Client: The target is taurine dioxygenase from Halalkalibaculum roseum.

Target sequence: MLYDDAGFIKEFTDAASDSFSQFAERYEKYLLERNETEFRKAGHKIKPVALMIGVNEVVEEYEHAKKLLHNNEPDRKLRKSAEKIRNITEHVISELQDLQE

Starting minibinder: SRIRANIERMLERMRAIIEDPENGGAVDAFVAELAEALASLDDLEDVEDVMEEFLDVFEAVAEYNGAESNEEAVEVLEERFEEVFERLQERLEQ

Predicted structure:
């Protein structure tokens, strides 16, 4: 592996970590507010990087949460989904940071 | 880890294309990864967003390797991406 890969990897993983961190915050906020418009924007924004690096479980849970909103499910189910996303994103961010070493 | 393996594989394919845009094997492999990433999507806007991300990352890798603009490689990928988009569009319309 050439040394110039380390520079790209650092920039990519920093940007992806920021994206996942913002996604987790916006996911929880807009899901609990039942703000479908902003919730869908957050989901659309994370899909490209999530699918590119193979973290499909984020997209799967986002699609599940859209159904929770559509079916008008109680808040405890929305909070459970937001907690799942927080746990997944924390793991993803940890793995992205490990790549920089 | 799975994320590391995915990123390293993607970088290898992108660099091969940057070094030789006519490397059909590298182009095919990269396009297959795109198609796999798109496999579960049912919204053409999401498909376009993923395609744009793949191209944006490719251009960033090219810049880091001293090829700030690699117009030939981008044109090759855009043509192949359009073929994937048309196939998905036909599938979703059925």

Consultant: All structures and outcomes here are computed predictions, not experimental measurements.

Client: Round 1 is I7Y, in the binder's first helix, where I7 rests against target F12 and I53. What happens?

Consultant: The predicted effect is negative. Y7 reaches target F8, I9, F12 and L99 but leaves I53, and binder L11 loses target I9. Tyrosine may be too bulky or polar for this hydrophobic patch.

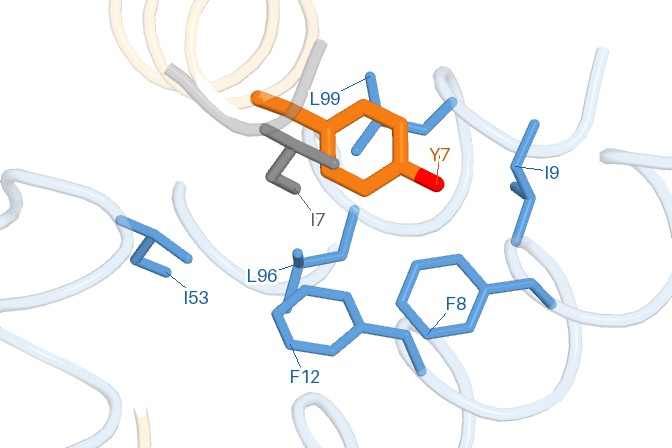
I7Y, with the old side chain gray, the new one orange and target residues, including F12 and I53, blue. Only one of the repeated predictions is pictured each time, with dashes for its possible hydrogen bonds; the text goes by what most predictions agree on, which may be fewer bonds.

Client: Round 2 is D46E, in helix 3. D46 hydrogen-bonds to target H44 and forms a salt bridge with K47.

Consultant: The predicted effect is strongly negative. E46 keeps the salt bridge but loses the hydrogen bond and approaches target E63. The extra length probably brings like charges too close.

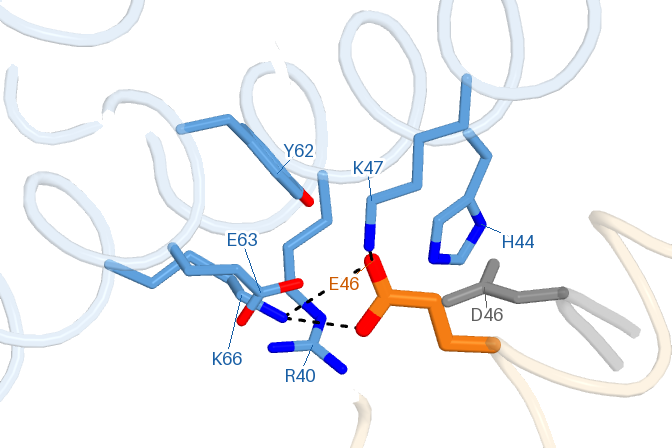
D46E beside target H44, K47 and E63.

Client: And N6D in round 3? N6, in helix 1, touches target I53 and hydrogen-bonds to its backbone.

Consultant: It has a strongly negative predicted effect. D6 still touches target I53, but the hydrogen bond disappears, as does binder R2's salt bridge to target E57. Aspartate lacks the amide donor, and its charge may disturb that neighboring pair.

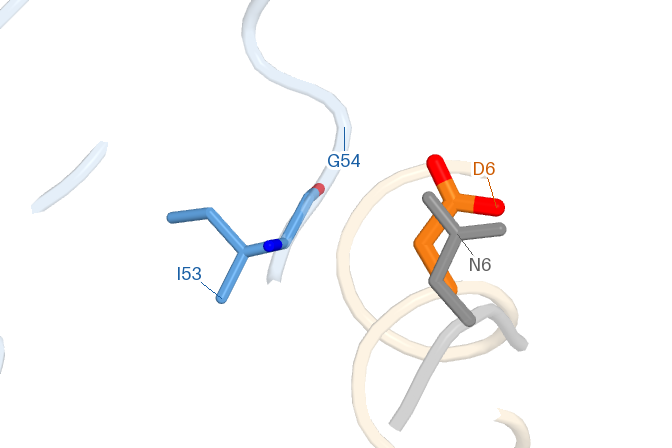
N6D near target I53 and G54.

Client: Round 4 is E53L. E53, in helix 3, lies against target P48 and M52.

Consultant: The predicted effect is positive, and this becomes the parent sequence. L53 keeps both contacts and adds target V49. Leucine likely suits this nonpolar surface better than a charged group does.

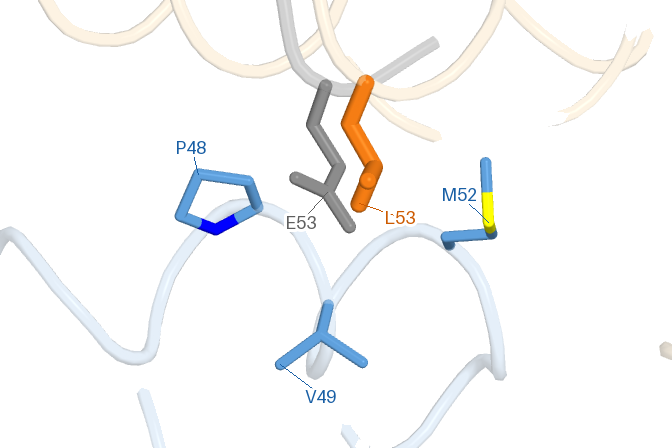
E53L with target P48, V49 and M52.

Client: Round 5 brings L11F, in helix 1, where L11 meets target F8 and I9.

Consultant: Against the new parent sequence, the predicted effect is negative. F11 adds target F12, but binder V57 loses that residue and binder Y64 loses its hydrogen bond to target E11. The ring may crowd its neighbors.

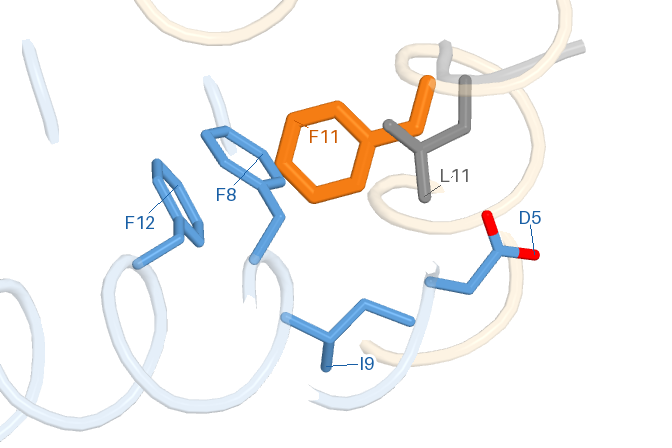
L11F beside target F8, I9 and F12.

Client: Round 6 is L11S+S40D+L53H+A60L. On the target, binder L11 contacts F8 and I9, loop residue S40 grazes L51, L53 covers P48, V49 and M52, and A60 in helix 3 meets F8.

Consultant: Together, their predicted effect is strongly negative. The binder shifts: H53 moves to target H44 and K45, S11 retains only target F8, D40 has no stable partner, and L60 skims target E11 and A15. Losing two hydrophobic leucines is a plausible cause, though no mutation is isolated.

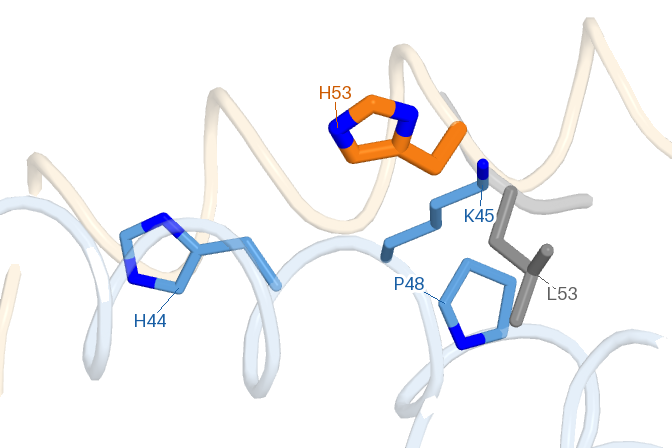
L53H near target H44, K45 and P48, with the old binder overlaid on the new pose.

Client: What about R4F+I18V+D43N+V50I in round 7? R4, in helix 1, touches target L99 and hydrogen-bonds to the backbone of D98. V50, in helix 3, meets target P48. Binder I18 and D43 lack stable target contacts.

Consultant: The predicted effect is strongly negative. The binder cannot be placed reliably, so contacts cannot say which mutation is responsible.

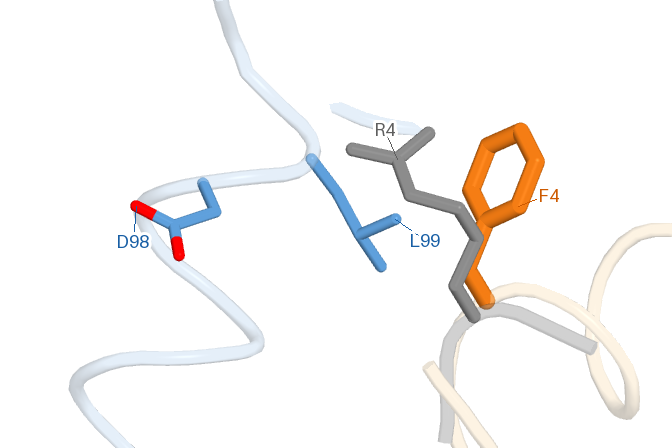
R4F with target D98 and L99.

Client: Round 8 is M10A+I18L+N65S+F85Y. M10, in helix 1, contacts target M52. N65, in helix 3, touches target Y3 and hydrogen-bonds to the backbone of D4. Binder I18 and F85 have no consistent target partner.

Consultant: This set has a strongly negative predicted effect. A10 only brushes target M52, L18 grazes target F8, and S65 and Y85 make no lasting contact. Binder A60 also loses target F8. Thinner packing may contribute, but the four changes cannot be separated.

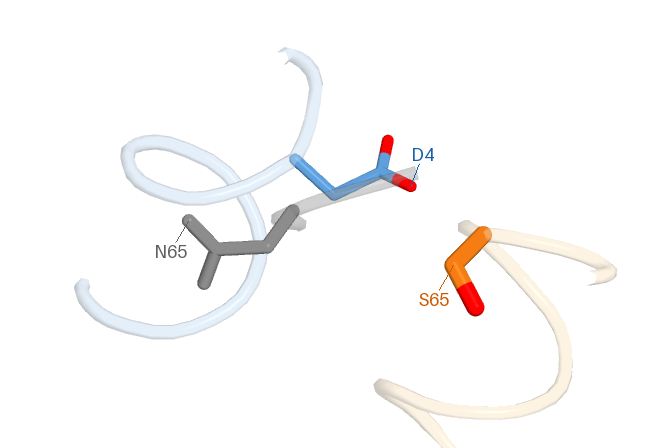
N65S near target D4, with the old binder overlaid on the new pose.

Client: Round 9 combines R4Q+R15A+D46N+D49F. R4 contacts target D98 and L99, while R15, in helix 1, touches target Y3 and pairs with D5. Binder D46 holds target H44 and K47, and binder D49 skims target P48.

Consultant: The predicted effect is strongly negative, and no dependable pose emerges. Removing the charges behind two salt bridges could be the reason, though no single mutation can be blamed.

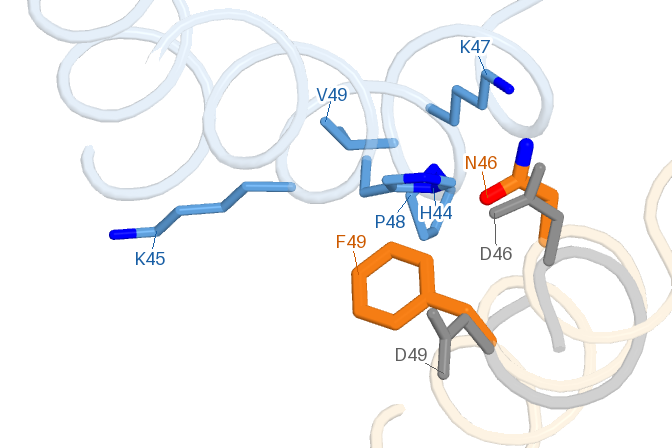
D46N+D49F near target H44, K47 and P48, with the variant overlaid on the earlier pose.

Client: Round 10 is D46P alone, again replacing the partner of target H44 and K47.

Consultant: Its predicted effect is strongly negative, with the binder's placement uncertain. Proline removes the charge and may also distort helix 3.

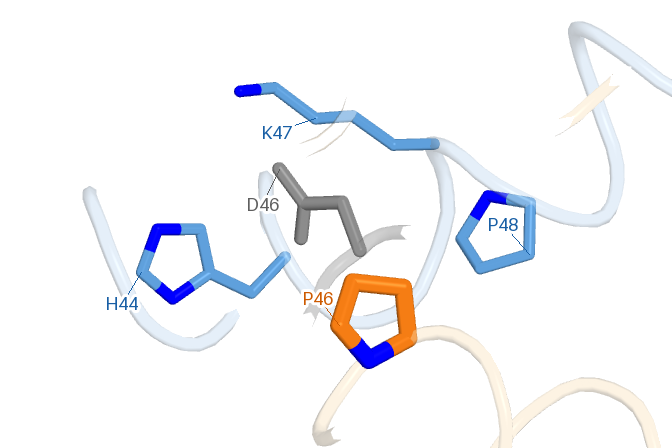
D46P with target H44, K47 and P48.

Client: In round 11, F54M changes a helix 3 residue that leans on target M52.

Consultant: The predicted effect is strongly negative. M54 keeps that contact, but binder V57 loses target F12 and binder N65 loses target Y3. An aromatic ring here may help position the helix.

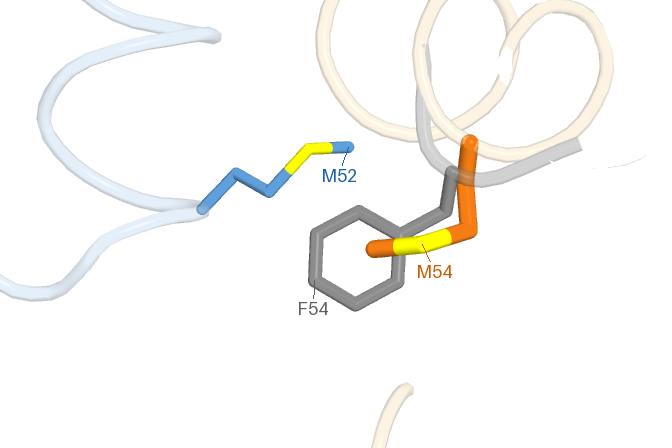
F54M beside target M52.

Client: Round 12 is I18M, at a helix 1 position with no lasting target contact.

Consultant: A strongly negative effect is predicted, without a reliable pose. Interface contacts do not explain it; perhaps I18 supports the binder's own fold.

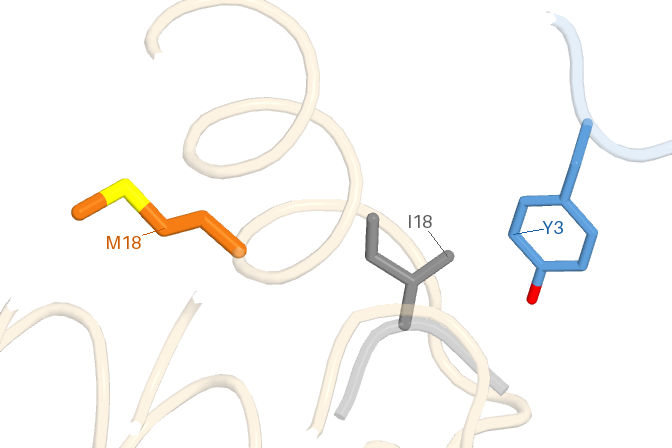
I18M near target Y3, with the variant overlaid on the earlier pose.

Client: Round 13 is N65A. What follows from replacing the side chain that meets target Y3 and D4?

Consultant: The predicted effect is about neutral, and the parent sequence stays. A65 gives up both contacts, suggesting that they contribute little.

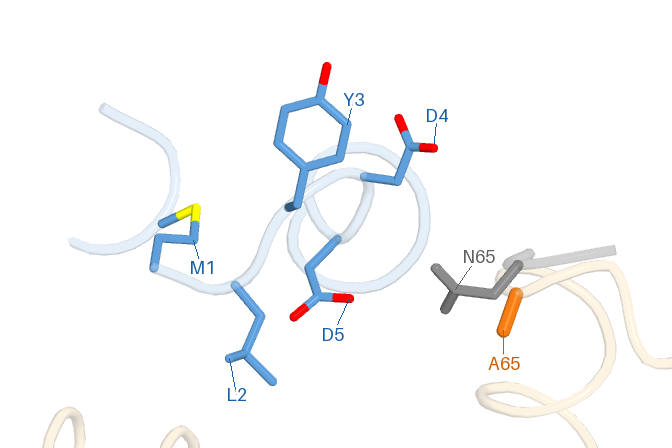
N65A near target Y3 and D4.

Client: Round 14 is R2H, in helix 1. R2 hydrogen-bonds to the backbone of target G54 and forms a salt bridge with E57.

Consultant: Here the predicted effect is negative. H2 keeps the hydrogen bond but not the salt bridge, probably because histidine is shorter and mostly uncharged.

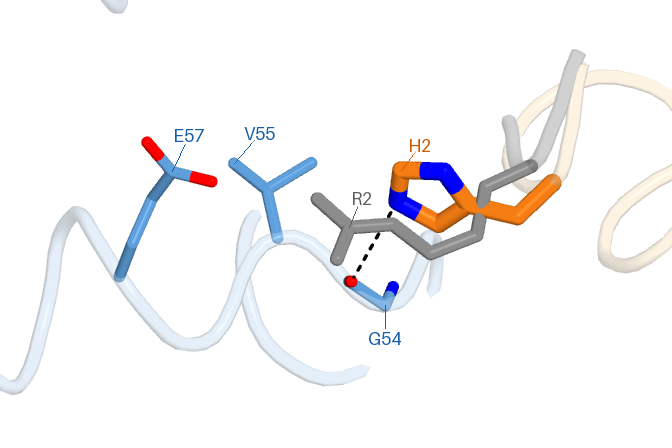
R2H with target G54, V55 and E57.

Client: Round 15 is L34A+A37K+F54Y+V61Y. In helix 2, L34 has no stable target contact and A37 touches target L51. In helix 3, F54 meets target M52 and V61 meets target F8.

Consultant: The predicted effect is positive, and all four join the parent sequence. K37 still touches target L51 and hydrogen-bonds to the backbones of L51 and M52. Y61 keeps target F8 and adds a hydrogen bond to D5. Y54 stays on target M52, and A34 has no target partner.

Elsewhere, binder M10 gains target F12, binder N6 loses its hydrogen bond, and binder V57 and A60 loosen from target F8. The new hydrogen bonds may outweigh these losses, but the credit belongs to the set.

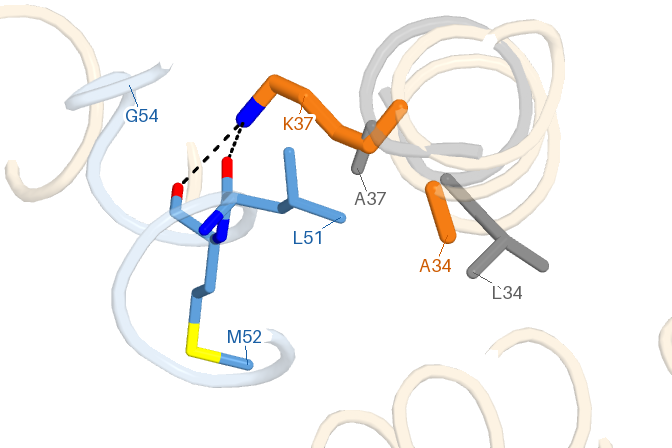
A37K+L34A near target L51, M52 and G54.

Client: Round 16 is R2Y+R4E+K37E+A60T. R2 now touches and hydrogen-bonds to target G54, R4 rests on target L99, K37 makes those two backbone bonds, and A60 grazes target F8.

Consultant: The combination has a negative predicted effect. Y2 touches target G54 and V55, and E37 touches target L51, both without the former hydrogen bonds. E4 keeps target L99 and T60 meets target F8. Binder N6 regains its hydrogen bond, among other gains, while binder I7 and D46 lose packing against target L99 and K47, respectively. The lost backbone bonds or two charge reversals may be responsible.

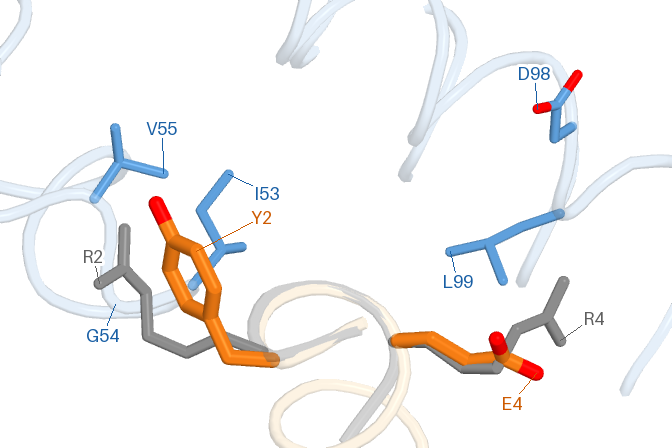
R2Y+R4E near target G54, V55 and L99.

Client: Which design is best overall?

Consultant: The round 15 design, carrying L34A+A37K+E53L+F54Y+V61Y. It is predicted to be far better than the start, with a confidently modelled interface.

Final sequence: SRIRANIERMLERMRAIIEDPENGGAVDAFVAEAAEKLASLDDLEDVEDVMELYLDVFEAYAEYNGAESNEEAVEVLEERFEEVFERLQERLEQ

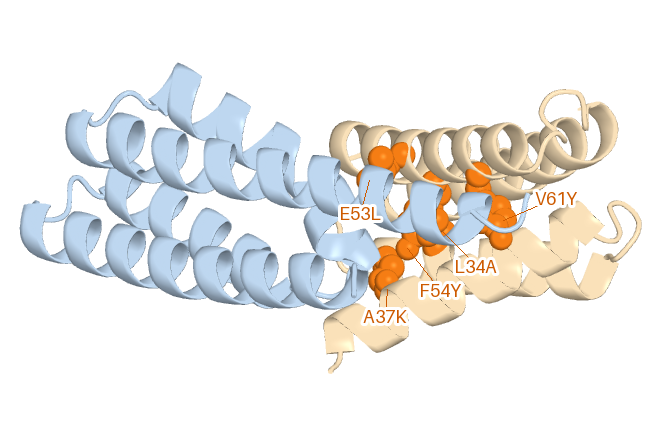
The final complex, with the target pale blue, the binder pale orange and side chains that differ from the start as orange spheres.

Client: What does this target want from a binder?

Consultant: The predictions favor hydrophobic side chains of moderate size: binder I7 and L11 against target F8, I9, F12 and I53, and binder L53 against target P48, V49 and M52. They also favor an aromatic ring at binder position 54, beside target M52.

Among polar contacts, they favor aspartate at binder position 46 for target H44 and K47, asparagine at 6 beside target I53, and arginine at 2 beside target G54. Binder K37 and Y61 add hydrogen bonds, and R15 pairs with target D5, though support for these three comes only from combined mutations. Binder position 65 tolerates alanine.

The predictions argue against large rings at binder positions 7 and 11, negative charge at 6, and glutamate or proline at 46. Binder I18 also seems best left alone, even though it makes no stable contact with the target.